# A nanobody interface with an EthD domain

The target was an EthD domain-containing protein from Alphaproteobacteria, possibly a single domain of a longer chain. The binding site lay along a largely helical stretch and extended onto hydrophobic strand residues and a neighbouring loop. All structures and statements about binding here came from computation, and none from experiment.

Target sequence: MFKAVCLLKRRPGMSFEEFVEYYETNHRKLGEKWLNGPTRYVRRYLHPVNNPVSGETPELDYDVLTEMWFETREAFDVAMAALSRPEAAQEILEDEVKLFDRSKISLCWIEERESDLR

Starting nanobody sequence: EVQLVESGGGLVQPGGSLRLSCVGSGRGFRDLSLGWYRQAPGQEPEFLARITYSGYTFYADSVKGRFTISRDLAKSTVYLQMDYLKPEDTAVYYCNAIMVFLSLEAWGQGTQVTVSS

Residues were numbered sequentially along each chain, without an antibody numbering scheme. Initially, the nanobody's CDR2 lay along the target from Asp77 to Arg85, CDR1 met target Ser84, and CDR3 reached towards target Cys6, Met68 and Leu107. Each mutant was compared with the parent sequence, meaning the best design up to that point.

## The CDR3 tip and the CDR2 flank

L102I gave a better predicted binder and became the parent sequence. The original CDR3 leucine had rested against target Ile105 and Ser106, and isoleucine reached target Leu107 as well. Its earlier branching probably fitted this nonpolar patch more closely. Elsewhere, binder Tyr53 gained packing against target Asp77.

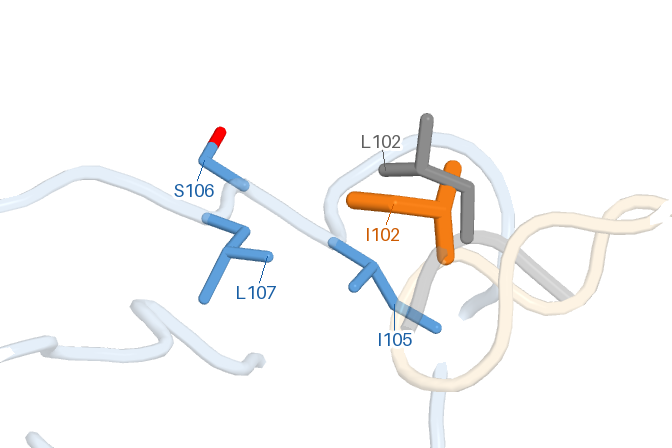
L102I is shown beside target Ile105, Ser106 and Leu107, with the old side chain in gray, the new one in orange and target residues in blue. Each close-up shows one of several predicted models, with close polar atoms joined by dashes; a bond that most other predictions lack is treated as absent in the text.

F58I was a far poorer predicted binder. Phe58 in CDR2 had lain against target Ala81 and Arg85, whereas the mutant could not be placed reliably. Isoleucine preserved hydrophobicity, so the broad, flat ring may have been what this helical surface required.

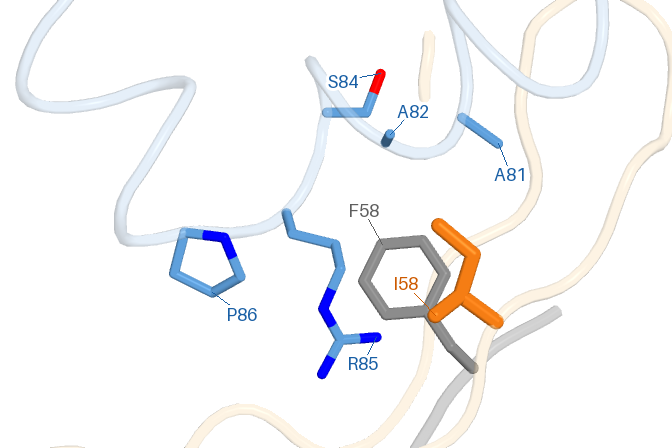
F58I is shown with target Ala81, Ser84, Arg85 and Pro86.

The double mutant Y53L/V100I was also a much poorer predicted binder, with no dependable binding mode. In CDR2, Tyr53 had hydrogen-bonded to target Asp77 and packed against it and Met80. In CDR3, Val100 had contacted target Ala89 and Ile92. Leucine could not supply the hydrogen bond and isoleucine may have crowded the helix, but their effects were not separable.

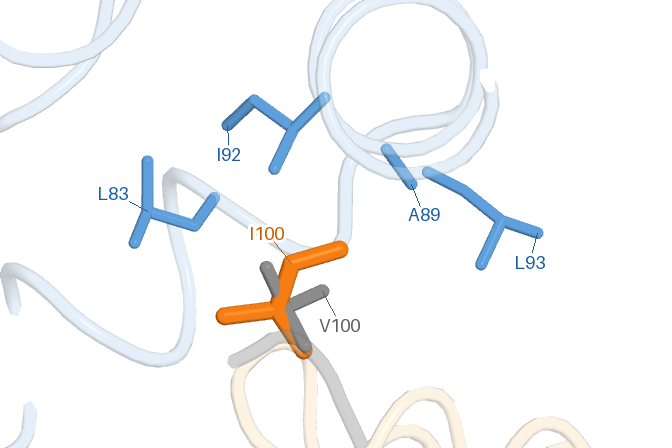
V100I is shown among target Leu83, Ala89, Ile92 and Leu93.

I102N made a far poorer predicted binder whose position on the target was uncertain. It replaced the hydrocarbon touching target Ile105, Ser106 and Leu107 with an amide, which would probably have shed water without finding adequate polar partners.

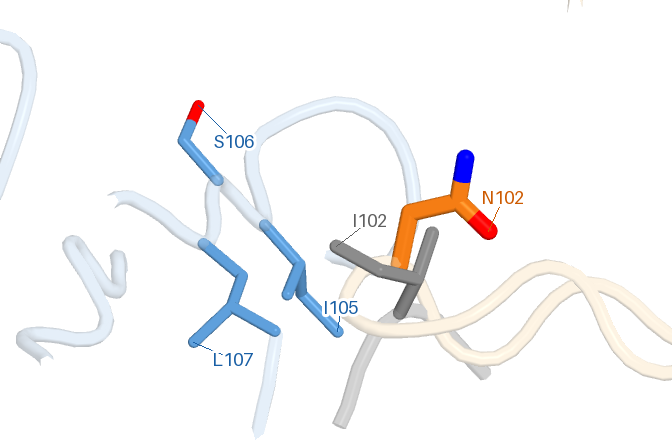
I102N is overlaid on the earlier design's pose beside target Ile105, Ser106 and Leu107.

With I102Y, the nanobody was a poorer predicted binder. Tyrosine kept the same three contacts and added a hydrogen bond to the backbone of target Leu107, against which binder Phe101 also gained packing. These gains did not explain the decline, although a rigid ring may have fitted less comfortably than a compact aliphatic group.

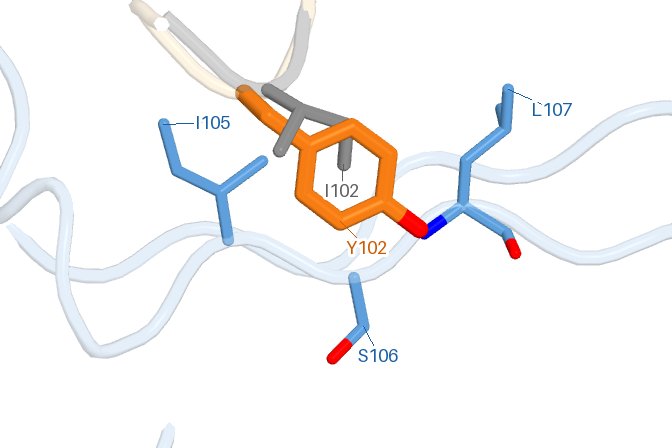
I102Y is shown against target Ile105, Ser106 and Leu107.

## The central helix and the polar edge of CDR3

S33D produced a far better predicted binder and was carried forward. Ser33 in CDR1 had hydrogen-bonded to target Ser84, and aspartate maintained that bond while also packing against the residue. The longer carboxylate side chain plausibly made a better acceptor for the serine hydroxyl. Binder Phe101 also gained contact with target Leu107, and binder Ser103 a hydrogen bond to target Arg102, suggesting that the interface had settled more widely.

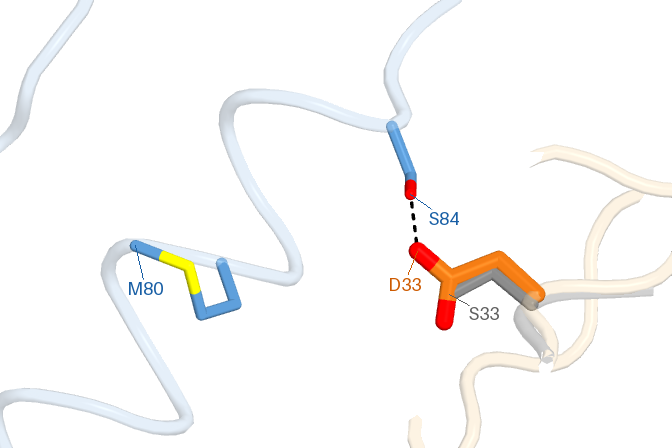
S33D is shown near target Met80 and Ser84.

T52A was neither a better nor a poorer predicted binder, and the parent sequence was retained. Both threonine and alanine at this CDR2 position touched target Ala81, so a methyl group apparently sufficed. The hydrogen bond from binder Asp33 to target Ser84 disappeared without evident cost, cautioning against crediting that bond alone for the preceding gain.

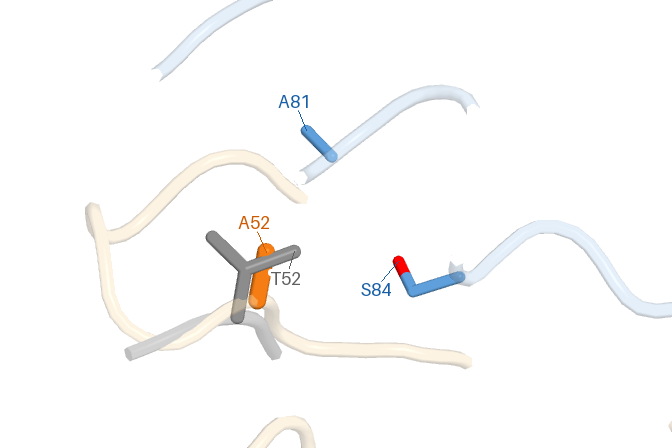
T52A is shown beside target Ala81 and Ser84.

S103A likewise yielded a comparable predicted binder and was not adopted. Ser103 in CDR3 had hydrogen-bonded to target Glu96 and Arg102, whereas alanine only packed against them. Bonds to these charged residues perhaps offered little advantage over bonds to water.

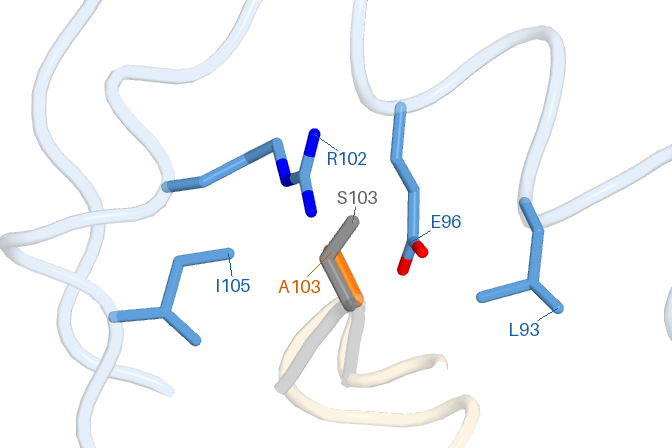
S103A is shown with target Leu93, Glu96, Arg102 and Ile105.

Combining Y56D/S103N gave a much poorer predicted binder that lacked a credible pose. Tyr56 in CDR2 had covered target Val78 and Ala81, and aspartate would have put a negative charge on that nonpolar patch, near target Asp77. Asparagine meanwhile enlarged the side chain facing target Glu96 and Arg102. Chemistry pointed towards Y56D, although this mutant could not establish the cause.

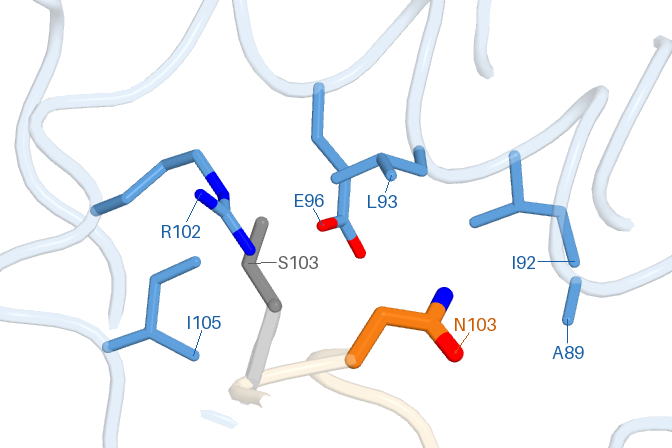
S103N is shown with target Leu93, Glu96, Arg102 and Ile105.

## The surface around target Ser84 and Ala89

I98Y was a poorer predicted binder. At the base of CDR3, Ile98 had packed against target Ser84, but tyrosine touched target Ala89 instead. Binder Val100 lost its contacts with target Ala89 and Ile92, and binder Asp33 its packing against target Ser84. The ring appeared to displace its neighbours.

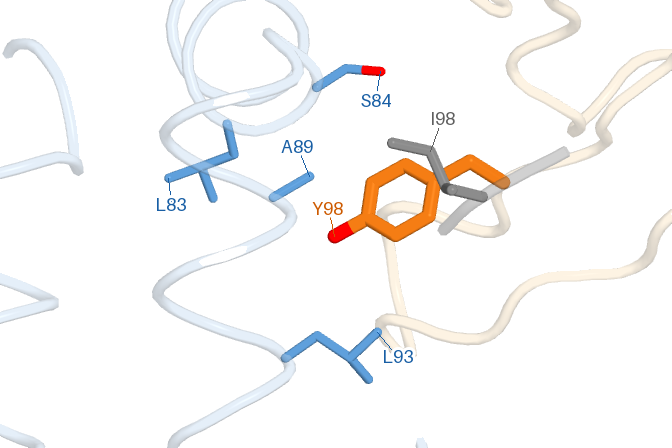
I98Y is shown with target Leu83, Ser84, Ala89 and Leu93.

A far poorer predicted binder resulted from F58E, for which no reliable complex emerged. Binder Phe58 had packed against target Ser84 and Arg85 in the parent sequence. Glutamate might have paired with the arginine, but this outcome, like that of F58I, suggested that the aromatic face mattered more.

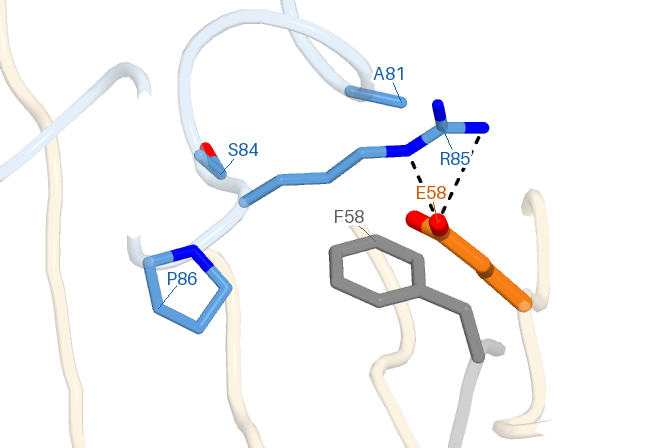
F58E is shown beside target Ala81, Ser84, Arg85 and Pro86.

The I98S/V100Y mutant was a markedly poorer predicted binder. Serine made no stable contact where Ile98 had met target Ser84. Of the three target residues touched by Val100 (Leu83, Ala89 and Ile92), tyrosine retained only Ala89. Packing was also lost between binder Asp33 and target Ser84, and between binder Ser103 and target Glu96. A gap at one position, excess bulk at the other, or both could have been responsible.

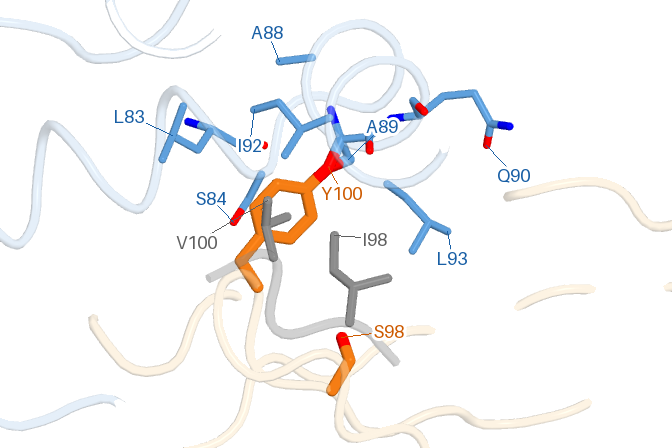
I98S/V100Y is shown with target Leu83, Ser84, Ala89, Ile92 and Leu93.

I98W, too, was a far poorer predicted binder. Tryptophan kept the contact with target Ser84 and added Ala89, yet binder Asp33 and Val100 lost the same packing as in I98Y. The larger ring carried the larger penalty, consistent with limited room at this position.

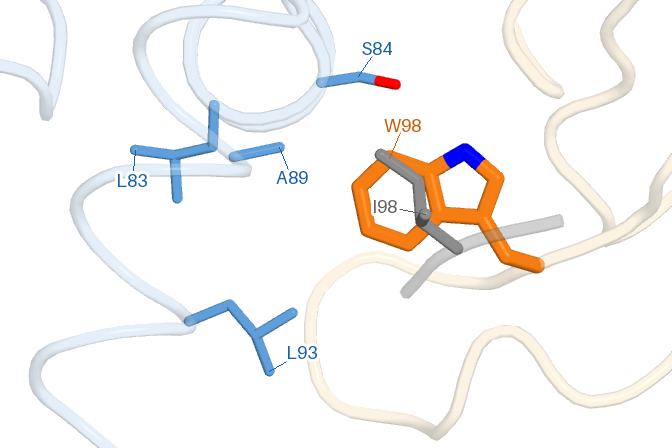
I98W is shown among target Leu83, Ser84, Ala89 and Leu93.

## The CDR3 loop and the region of target Asp77

I102G/E105K left a much poorer predicted binder with no well-defined pose. Glycine removed the side chain resting on target Ile105 and may have loosened CDR3. Lysine reversed the charge of binder Glu105, which had only grazed target Leu93. The lost packing seemed the likelier cause, but neither substitution was tested alone.

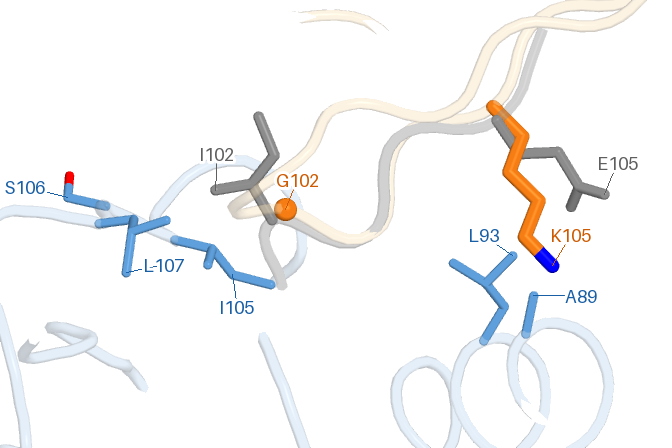
I102G/E105K is overlaid on the earlier design's pose near target Leu93, Ile105, Ser106 and Leu107.

S54G gave a poorer predicted binder. Ser54 in CDR2 had packed against target Asp77, while glycine made no lasting contact. Even this small side chain seemed useful, whether for its packing or for restraining the loop.

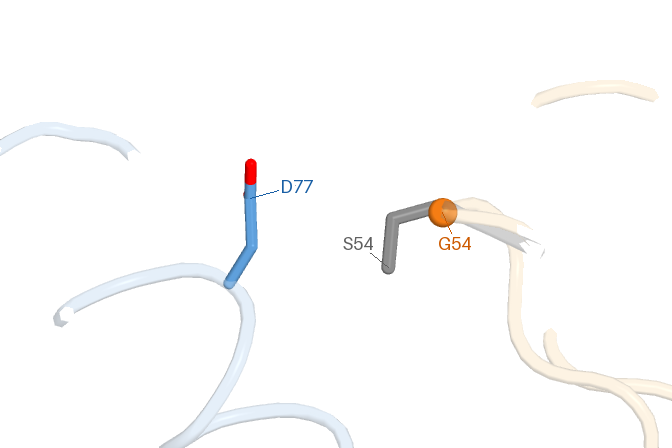
S54G is shown beside target Asp77.

F101L/S103N was a better predicted binder and became the parent sequence. Leucine kept all of phenylalanine's contacts with target Cys6, Met68, Met80, Leu83 and Leu107, so this hydrophobic pocket evidently did not require a ring. Asparagine preserved serine's side-chain hydrogen bonds to target Glu96 and Arg102 and added one to the backbone of target Leu93, although the bond from the binder backbone to target Arg102 was lost. The gain could not be assigned to either substitution. Asparagine's acceptability here did, however, strengthen the case against Y56D.

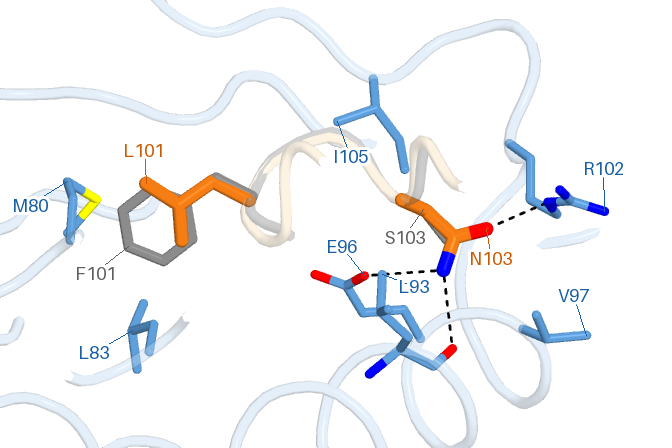
F101L/S103N is shown with target Met80, Leu83, Leu93, Glu96, Arg102 and Ile105.

Y53K proved a poorer predicted binder. Binder Tyr53 had hydrogen-bonded to target Asp77 and packed against it and Met80. Lysine formed no salt bridge with the aspartate and instead lay near target Arg73, where like charges probably repelled. Binder Tyr56 also lost contact with target Val78.

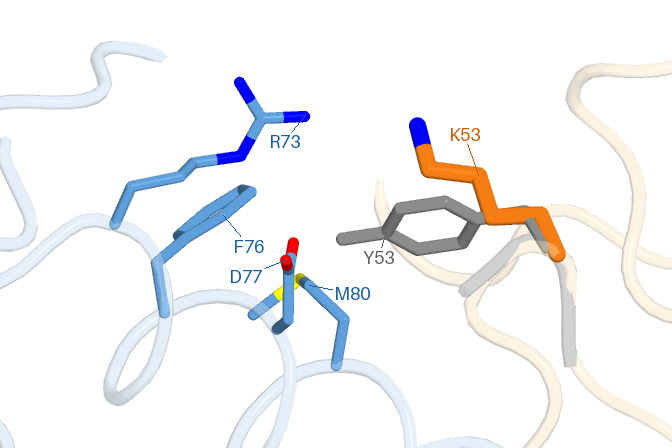
Y53K is shown with target Arg73, Phe76, Asp77 and Met80.

I102Q was a far poorer predicted binder and could not be positioned with confidence. Binder Ile102 had packed against target Ile105. Glutamine was longer than asparagine but had a similar effect, suggesting that polarity was the difficulty with both amides.

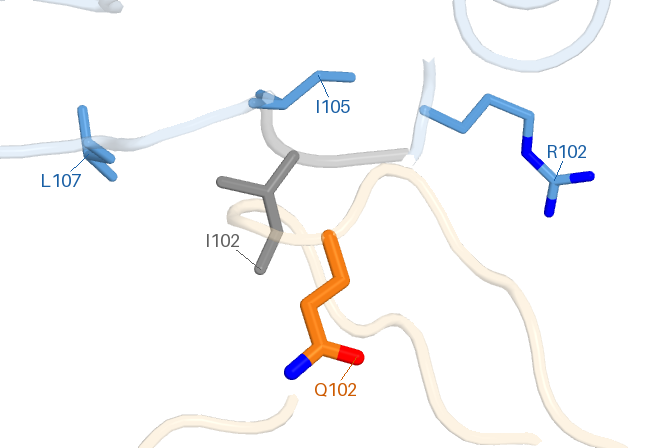
I102Q is overlaid on the earlier design's pose beside target Arg102, Ile105 and Leu107.

## The complete interface

The best design carried S33D/F101L/I102 and S103N, with isoleucine introduced by L102I. It was a far better predicted binder than the starting nanobody, and its interface was modelled with confidence.

Final nanobody sequence: EVQLVESGGGLVQPGGSLRLSCVGSGRGFRDLDLGWYRQAPGQEPEFLARITYSGYTFYADSVKGRFTISRDLAKSTVYLQMDYLKPEDTAVYYCNAIMVLINLEAWGQGTQVTVSS

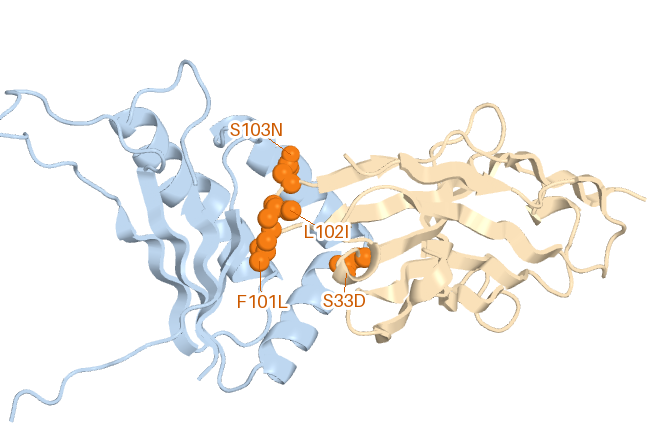
The final complex is shown with the target in pale blue, the binder in pale orange and side chains differing from the start as orange spheres.

The predictions favored a compact, hydrophobic CDR3. Binder Leu101 occupied the pocket around target Cys6, Met68 and Met80, and binder Ile102 covered target Ile105. Ile98 and Val100 of the binder fitted against the surface from target Leu83 to Ile92. Position 103 tolerated serine or alanine, and asparagine accompanied Leu101 in the best design.

Along the target helix, the predictions favored aspartate at binder position 33 facing target Ser84, and phenylalanine at 58 against target Arg85. They also supported keeping binder Tyr53 and Ser54 beside target Asp77 and, less certainly, binder Tyr56 over target Val78 and Ala81. Position 52 accepted threonine or alanine. The substitutions to avoid on these predictions were aromatic rings at binder position 98, amides or tyrosine at 102, isoleucine or glutamate at 58, lysine at 53 and glycine at 54.